Edits to a minibinder against an Enterobacter fimbrial protein

Target, a fimbrial protein from the Enterobacter cloacae complex: MFSRILALQLLILPHALLAQDVQLNFTSSVFFLNCEINTTSQYQIINLGDWKKESFTTVGSRSPAVPFNISLRCPGNSRLQVYFAGQADPNNGQLLALDDINDKDRGIGVRLMNASGNAYNINDYTPFRSVTSSSDTLSFQASYESTRPMNEIQPGPAVATMMFTMNYE

Starting binder, 72 residues: MKYYIKKKDKDGDDIPGGIYLLSEEFYKPLKEKLKERGLSFASAEDPEKLVELVEKILEEIEEELKEEGIIS

Predicted complex (target, then binder):
Amino acid sequence: MFSRILALQLLILPHALLAQDVQLNFTSSVFFLNCEINTTSQYQIINLGDWKKESFTTVGSRSPAVPFNISLRCPGNSRLQVYFAGQADPNNGQLLALDDINDKDRGIGVRLMNASGNAYNINDYTPFRSVTSSSDTLSFQASYESTRPMNEIQPGPAVATMMFTMNYE
Amino acid sequence: MKYYIKKKDKDGDDIPGGIYLLSEEFYKPLKEKLKERGLSFASAEDPEKLVELVEKILEEIEEELKEEGIIS
């Protein structure tokens, strides 16, 4: 009668304590860590400048492109692409829409480009590129682009919001 | 405030502004904090006040993520 109680207590102790510690130690050895986005790139405000609507003389006219970067720290060499997500422009689904009440058509959106000026679409992936272990930098450009004739462009503050995520091969 | 939107008063033809580029770690909490205030990115009656609020919220999110160890 005395020994049966001791055996039951021994069975309870090992299950509760040992499994939790071993599992935590095992997960820390994984080498499939993504690049860390540098804090300076976690959120950015990209100033596109102050332009008059007369700068947009024809549909598809662009303001001067403004460069921006995403700085990374990568645990190893890998290949990645960027996904830029946001509201698409009502007149041109390639453009990022401005943040306006009820998706108001201002006649202008935001064009994304690579560092060479080749266009990207919003809500799409960039091509895969290689990144190196330690520090790396992804370089892009953005500009306003008109979607309506000059006299149909609505002036005033032109702010857009865009999310980015990384996709690894 | 490092970036701003400036409105010219002279003739009202100006298009000042830019892009908030946000990682997922900042975008989702920002959207939630705006929604708690009855706001969204597309609801700016006063764009300059919304920009000021967004930038304050982004600083708050940055501090929270540092405290959680998600960013350095």
């Amino acid at each position: 009668m005395f020994s049966r109680i001791l055996a039951l207590q021994l069975l309870i102790l090992p299950h509760a304590l040992l499994a939790q510690d071993v599992q935590l130690n095992f997960t820390s050895s994984v080498f499939f860590l993504n690049c860390e986005i540098n804090t300076t790139s976690q959120y950015q405000i990209i100033n596109l400048g102050d332009w008059k609507k007369e700068s947009f003389t024809t549909v598809g006219s662009r303001s001067p492109a403004v460069p921006f970067n995403i700085s990374l720290r990568c645990p190893g060499n890998s290949r990645l692409q960027v996904y830029f997500a946001g509201q698409a422009d009502p007149n041109n689904g390639q453009l990022l829409a401005l943040d306006d009440i009820n998706d108001k058509d201002r006649g202008i959106g935001v064009r994304l480009m690579n560092a060479s000026g080749n266009a990207y679409n919003i809500n799409d992936y960039t091509p895969f590129r290689s990144v190196t272990s330690s520090s790396d930098t992804l370089s892009f450009q953005a500009s306003y682009e008109s979607t309506r004739p000059m006299n149909e462009i609505q002036p005033g503050p032109a702010v857009a919001t865009m999310m980015f995520t990384m996709n690894y091969e | 405030m490092k970036y701003y939107i400036k409105k010219k008063d002279k003739d009202g033809d100006d298009i000042p502004g830019g892009i908030y580029l946000l990682s997922e770690e900042f975008y989702k909490p920002l959207k939630e904090k705006l929604k708690e205030r009855g706001l969204s990115f597309a609801s700016a009656e006063d764009p300059e006040k919304l920009v000021e609020l967004v930038e304050k919220i982004l600083e708050e999110i940055e501090e929270e993520l540092k405290e959680e160890g998600i960013i350095s």

The site was a groove between two target strands, roughly Tyr43 to Trp51 and Pro157 to Thr165. Binder residues 15 to 23 formed a strand within it, hydrogen-bonding to both edges and pointing Ile15, Ile19 and Leu21 into the target's hydrophobic interior. The binder's helices and loops lay against the rim, around target Tyr43, Ile45 and Pro157. Nothing was measured in a laboratory; the structures and the effect of every edit were computed. Below, edited residues belong to the binder, and the residues they touch belong to the target.

1. The first variant changed leucine 21 to glutamine, leucine 22 to tryptophan and glutamate 62 to lysine. Leu21 had been buried among Ile46, Phe68, Phe84 and Phe164, while Leu22 and Glu62 met Tyr43. The predicted effect was strongly negative. The binder could no longer be placed reliably on the target. A polar amide in a hydrophobic pocket was a plausible cause, though the other edits may have contributed.

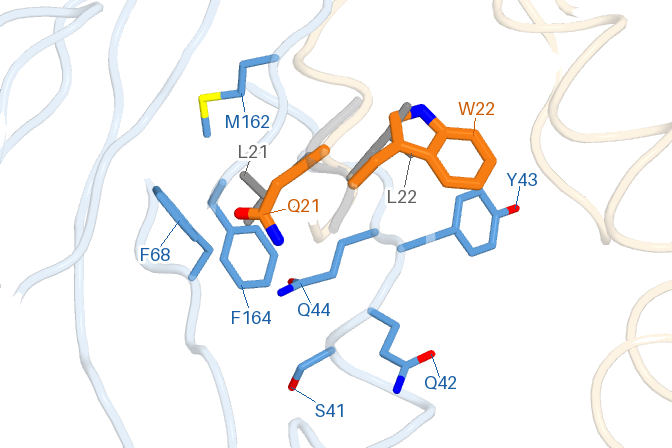
Leucine 21 to glutamine and leucine 22 to tryptophan, old side chains gray and new ones orange, with target Tyr43, Phe68 and Phe164 in blue. In every panel, a dashed line is a polar contact in that particular model; the description keeps to bonds found in a majority of the models.

2. Aspartate 11 to glutamate was paired with phenylalanine 26 to leucine. Asp11, in a loop, had only grazed Lys52, and Phe26, on the first helix, had rested against Gln42 and Tyr43. This variant ranked lower than the start. Glu11 formed a salt bridge with Lys52, but Leu26 did not reach Tyr43, and binder Ser23 lost its hydrogen bond to the Gln42 backbone. The new charge pair may have been worth less than the aromatic packing.

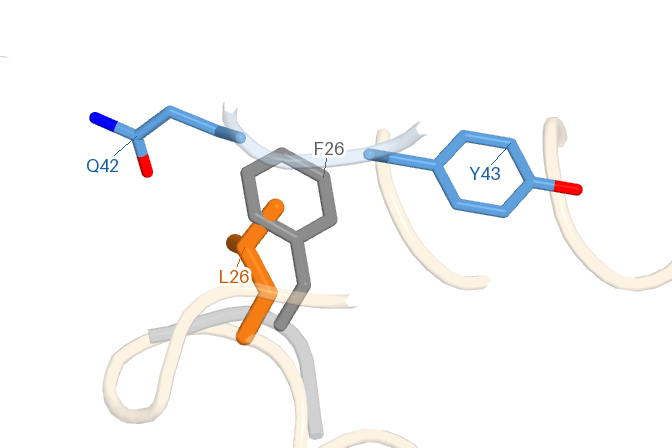
Phenylalanine 26 to leucine, beside target Gln42 and Tyr43.

3. Next came tyrosine 3 to methionine, isoleucine 5 to methionine and leucine 58 to tyrosine. Tyr3 had touched Ile45, Ile5 had covered Pro157 and Val159, and Leu58 had leaned on Tyr43. The modelled interaction became much weaker. Tyr58 still met Tyr43, but the pose changed, bringing Met3 loosely toward Trp51 and Met5 against Asp50, Tyr144 and Ala158. The binder's N-terminal segment seemed to intrude where its strand had been.

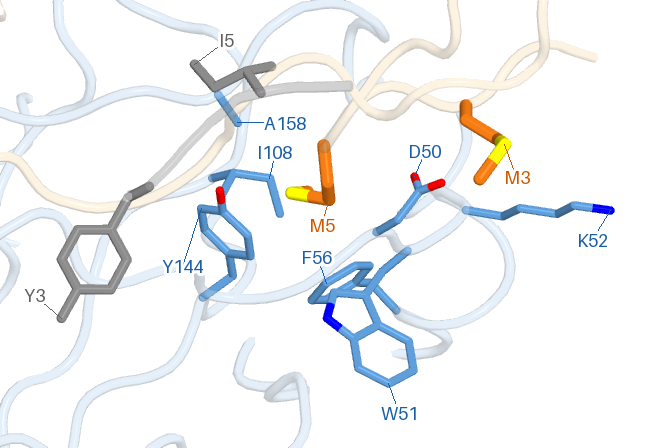
Isoleucine 5 and tyrosine 3 to methionine near target Asp50, Trp51 and Tyr144, with the old binder overlaid on the new pose.

4. This variant combined tyrosine 3 to isoleucine, aspartate 11 to tryptophan and glycine 17 to methionine. Tyr3 had sat on Ile45 and Asp11 near Lys52, while the Gly17 backbone bonded to Leu48, Gly49 and Tyr144. It ranked lower. Met17 lost those bonds and met Val159 instead, Ile3 left Ile45, and Trp11 found no lasting partner. The groove probably had little room for a side chain at position 17, although that edit was not tested alone.

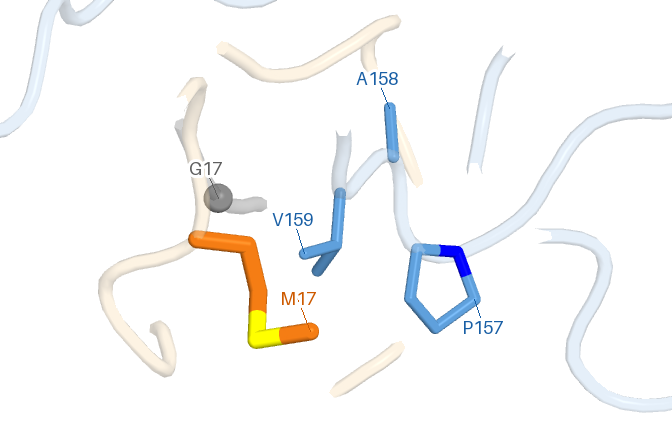
Glycine 17 to methionine near target Pro157, Ala158 and Val159, with the old binder overlaid on the new pose.

5. Tyrosine 20 to phenylalanine came with glutamate 25 to alanine. Tyr20 had lain on the strand's outer face against Ile45, Val159 and Thr161, and Glu25 had just brushed Gln42. The predicted effect was positive, and this became the best design so far. Both positions kept the same contacts, which left the gain unexplained. Dropping the hydroxyl may have suited a largely nonpolar patch, or alanine may have steadied the first helix.

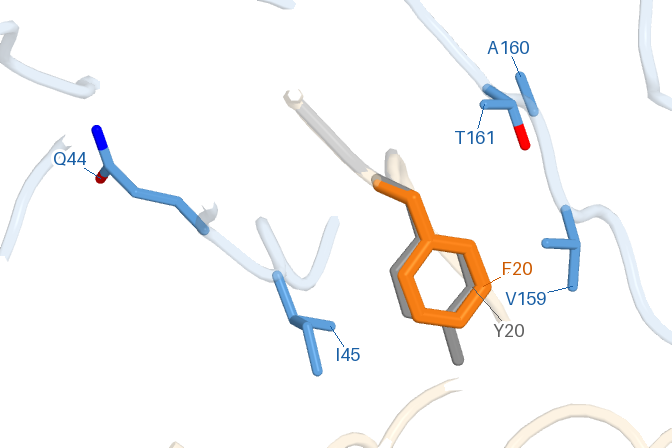
Tyrosine 20 to phenylalanine, with target Ile45, Val159 and Thr161.

6. The edits were tyrosine 3 to valine, phenylalanine 20 to proline and glutamate 62 to tyrosine. Tyr3 and Phe20 had shared Ile45, the Phe20 backbone had paired with Ala160 and Met162, and Glu62 had hydrogen-bonded to Tyr43. The variant ranked far below the best design so far. Val3 and Tyr62 stayed on the rim, though the bond to Tyr43 went. Pro20 lost both Ile45 and the bond to Ala160. Proline has no amide hydrogen to donate, so interrupted strand pairing was the likeliest cause.

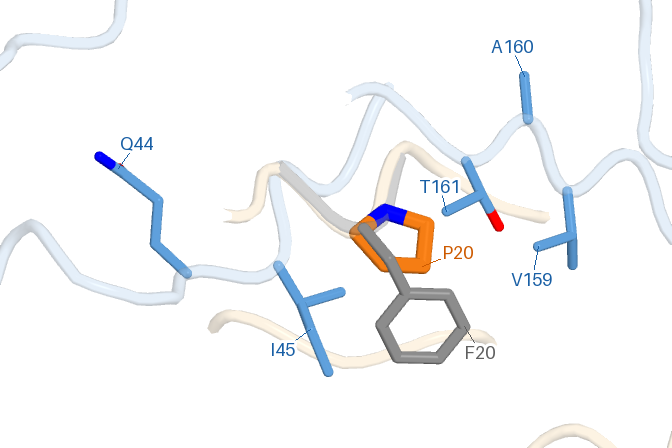
Phenylalanine 20 to proline, with target Ile45, Ala160 and Thr161.

7. Lysine 7 to phenylalanine was tried with proline 16 to glutamate. Lys7 had made no consistent contact, while Pro16 had sat between Asp50 and Pro157. The ranking hardly moved, and neither edit was kept. Phe7 reached Pro157 and Val159. Glu16 retained the backbone bond to Ala158 but left Pro157 and put a negative charge near Asp50. Small gains and losses may have cancelled.

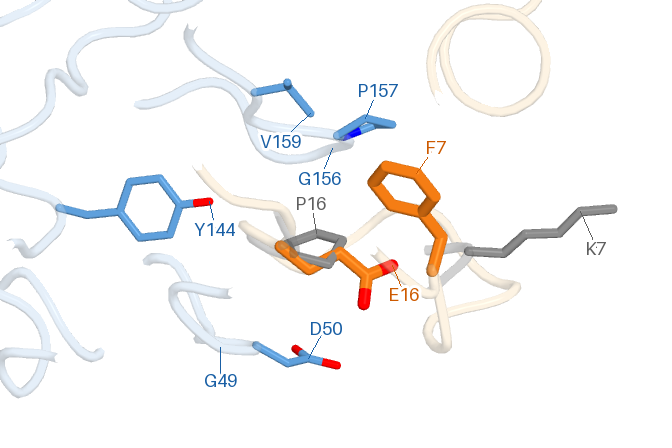
Proline 16 to glutamate and lysine 7 to phenylalanine, with target Asp50, Pro157 and Val159.

8. Neighbouring strand positions changed together, phenylalanine 20 to lysine and leucine 21 to glycine. Phe20 had covered Ile45, Val159 and Thr161, and Leu21 had filled the pocket lined by Phe68, Phe84 and Phe164. A much weaker modelled interaction followed, with no dependable placement of the binder. Glycine would leave the pocket empty and loosen the strand, and lysine would bring charge to a nonpolar patch; either could have been responsible.

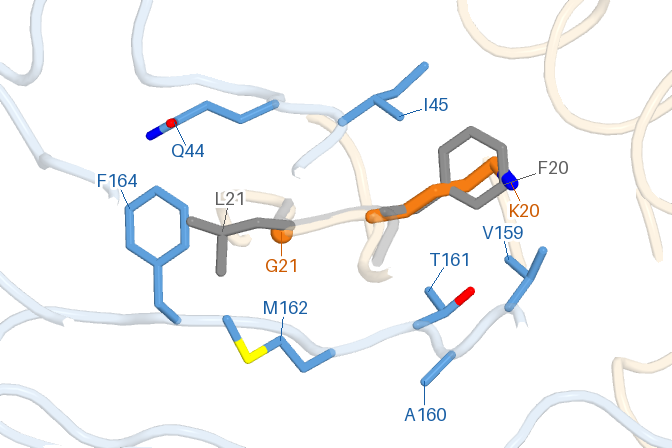
Leucine 21 to glycine and phenylalanine 20 to lysine, with target Ile45, Met162 and Phe164.

9. This variant carried aspartate 14 to methionine, isoleucine 19 to tryptophan and tyrosine 27 to tryptophan. Asp14 had formed a salt bridge with Lys52, Ile19 had pointed inward at Ile46, Leu48, Val110 and Met162, and Tyr27 had lain over Thr161 and Met163. The predicted effect was large and negative. Trp19 reached further, to Phe68, Leu112 and Ala142, which may have reflected crowding of the core. The salt bridge also disappeared, and Trp27 kept only Met163.

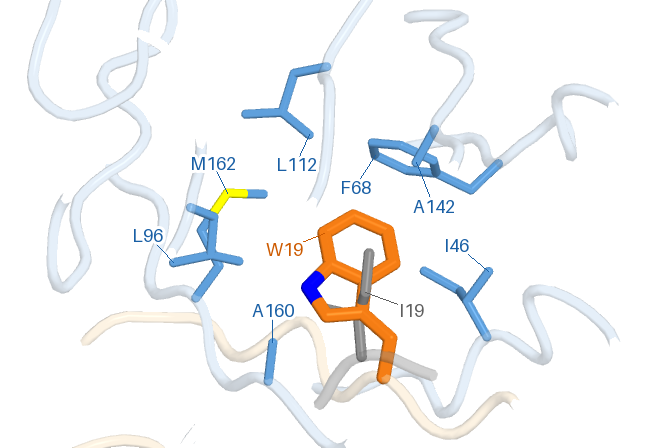
Isoleucine 19 to tryptophan, among target Ile46, Phe68, Leu112 and Met162.

10. Tyrosine 3 to arginine, glycine 18 to valine and phenylalanine 20 to methionine were made together. Both aromatic rings had touched Ile45, while Gly18 had offered only backbone bonds, to Tyr144, Ala158 and Ala160. The predicted effect was about neutral, so the best design so far stood. Val18 added packing against Ile45, Ile46 and Val159, whereas Arg3 and Met20 both came away from Ile45. The valine possibly made up for the missing rings.

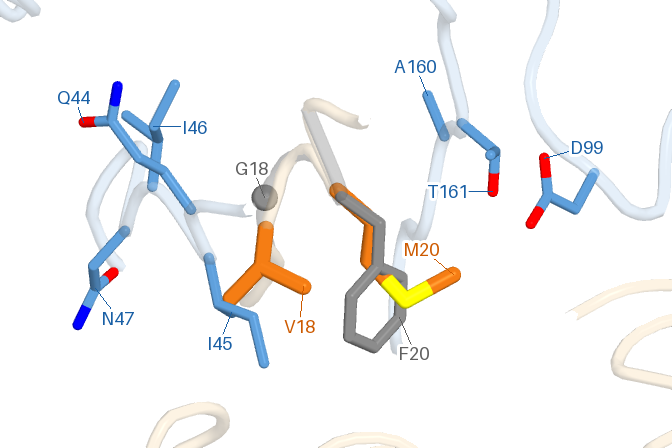
Glycine 18 to valine and phenylalanine 20 to methionine, with target Ile45, Ile46 and Thr161.

11. On the second helix, leucine 58 to valine was joined by lysine 66 to isoleucine. Leu58 had pressed against Tyr43, and Lys66 had scarcely reached Thr39. The modelled interaction weakened. Val58 still touched Tyr43 and Ile66 had no regular partner, but binder Phe26 lost Tyr43 and binder Glu55 lost Ile45. Valine is shorter and less suited to a helix, and may have altered how the helices sat on the rim.

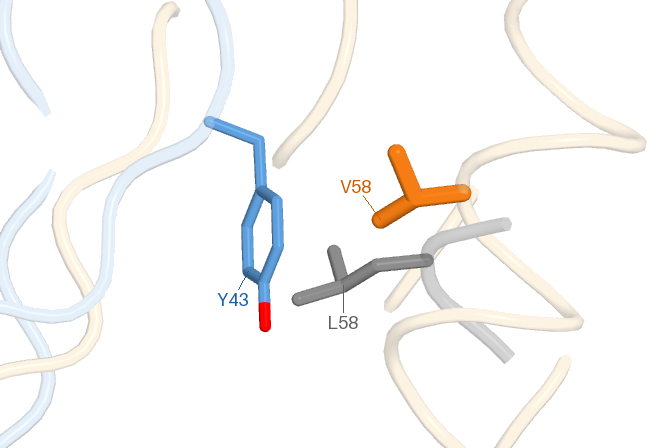
Leucine 58 to valine, beside target Tyr43.

12. In the loops, the edits were aspartate 13 to glutamate and phenylalanine 41 to tryptophan. Asp13 had made a backbone bond with Lys53, close to the like charge of Glu54, and Phe41 had rested on Asp99 and Val159. The variant ranked about level and was not carried forward. Trp41 kept those partners and added a hydrogen bond to Asp99, while Glu13 lost its bond to Lys53. Position 41 apparently had room for a larger ring.

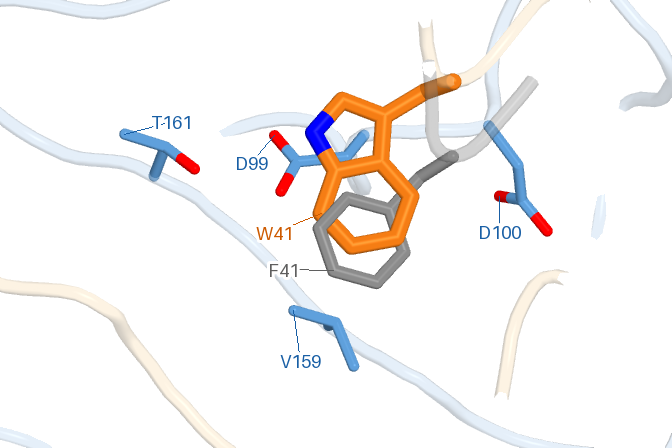
Phenylalanine 41 to tryptophan, with target Asp99 and Val159.

13. Phenylalanine 41 to isoleucine was combined with leucine 58 to tyrosine. The phenylalanine had met Asp99 and Val159, and the leucine Tyr43. The pair ranked much lower. Ile41 moved to Thr161, Tyr58 bonded to the Thr39 backbone while staying on Tyr43, and binder Phe26 and Glu55 lost their hold on Tyr43 and Ile45, respectively. Tyr58 had also appeared in variant 3, suggesting that its bulk disturbed the fit, though neither variant isolated it.

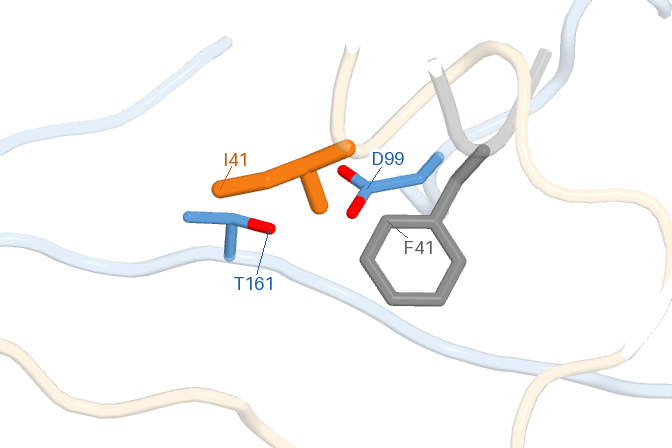
Phenylalanine 41 to isoleucine near target Asp99 and Thr161, with the old binder overlaid on the new pose.

14. Isoleucine 15 to leucine and glutamate 24 to serine accompanied a reversal, phenylalanine 20 to tyrosine. Ile15 had nestled among Lys53, Phe56, Ile108, Tyr144 and Pro155, Glu24 had touched Met163 and Thr165, and Phe20 had covered Ile45, Val159 and Thr161. Their predicted effect was negative. Leu15 traded Lys53 and Tyr144 for Ile153, Ser24 lost Thr165, and binder Asp14 lost its salt bridge. Different branching at 15 may have unsettled this end of the strand. Tyr20 kept its contacts but could have undone the earlier gain.

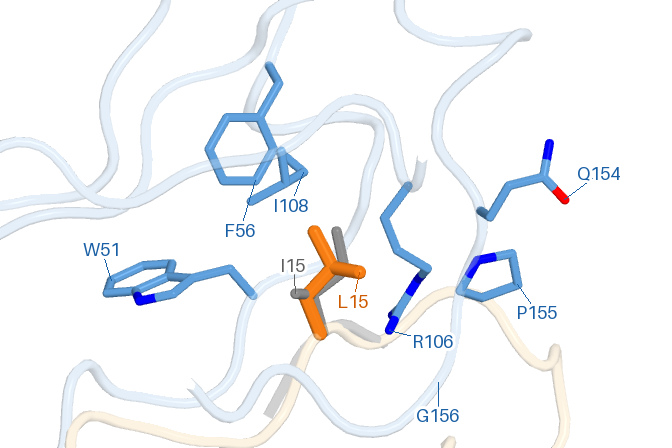
Isoleucine 15 to leucine, among target Trp51, Phe56, Ile108 and Pro155.

15. Proline 16 to glutamate and glycine 18 to valine were now tried together. Pro16 had touched Asp50 and Pro157, and Gly18 had bonded through its backbone alone. The modelled interaction grew stronger, and both edits entered the best design so far. Val18 lay against Ile45, Ile46 and Asn47, although of its backbone bonds only that to Ala160 remained. Glu16 again sat near the like charge of Asp50. Added packing by valine seemed the likelier benefit, but each edit had previously appeared in a neutral variant, so the credit was uncertain.

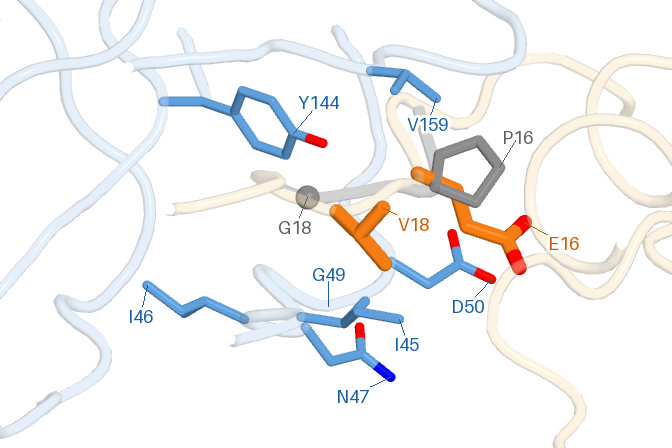
Glycine 18 to valine and proline 16 to glutamate, with target Ile45, Ile46, Asn47 and Asp50.

16. The edits here were lysine 7 to phenylalanine, leucine 34 to methionine and serine 43 to threonine. None of the old residues had been in sustained contact with the target. The variant ranked higher, and all three edits were kept. Phe7 settled on Pro157, binder Ile5 moved from Pro157 to Ile45, and binder Tyr3 gained Gln44 and Ile45. Met34 and Thr43 stayed off the interface. Better hydrophobic cover of the rim was a reasonable explanation, though Phe7 had brought no net gain in variant 7 and the other edits could have acted through the binder's fold.

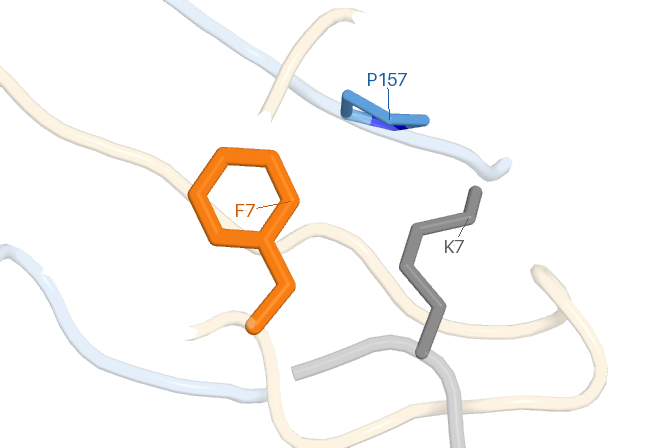
Lysine 7 to phenylalanine near target Pro157, with the old binder overlaid on the new pose.

Variant 16 was the best design overall: MKYYIKFKDKDGDDIEGVIFLLSEAFYKPLKEKMKERGLSFATAEDPEKLVELVEKILEEIEEELKEEGIIS

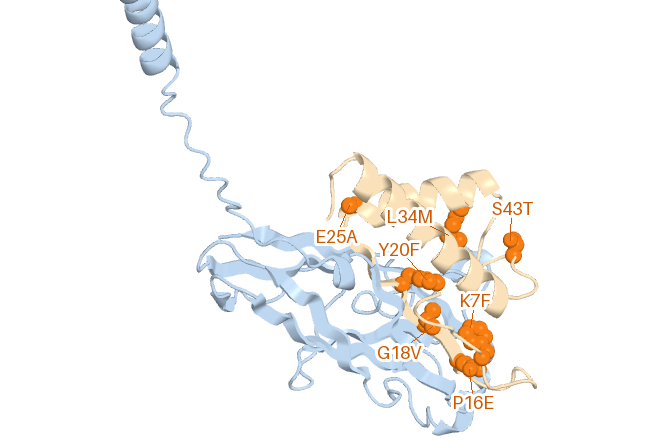
The final complex, with the target pale blue, the binder pale orange and side chains that differ from the start as orange spheres.

This binder carried Phe7, Glu16, Val18, Phe20, Ala25, Met34 and Thr43. It ranked far above the start, and its interface was predicted with confidence. Because edits always came in groups, preferences at single positions remained inferences.

The predictions favored a binder strand paired with both edges of the groove. Its inward face had medium-sized aliphatic side chains at Ile15, Ile19 and Leu21, with glycine at 17. Its outer face did best with nonpolar Val18 and Phe20 over target Ile45 and Val159. Around the strand, the predictions favored binder Phe7 on target Pro157, binder Phe26 and Leu58 on target Tyr43, an aromatic ring at binder position 41, and binder Asp14 beside target Lys52. They went against variants with proline at binder position 20, glutamine or glycine at 21, added bulk at 17 or 19, leucine at 15, or a smaller or larger residue at 58, even where new contacts appeared.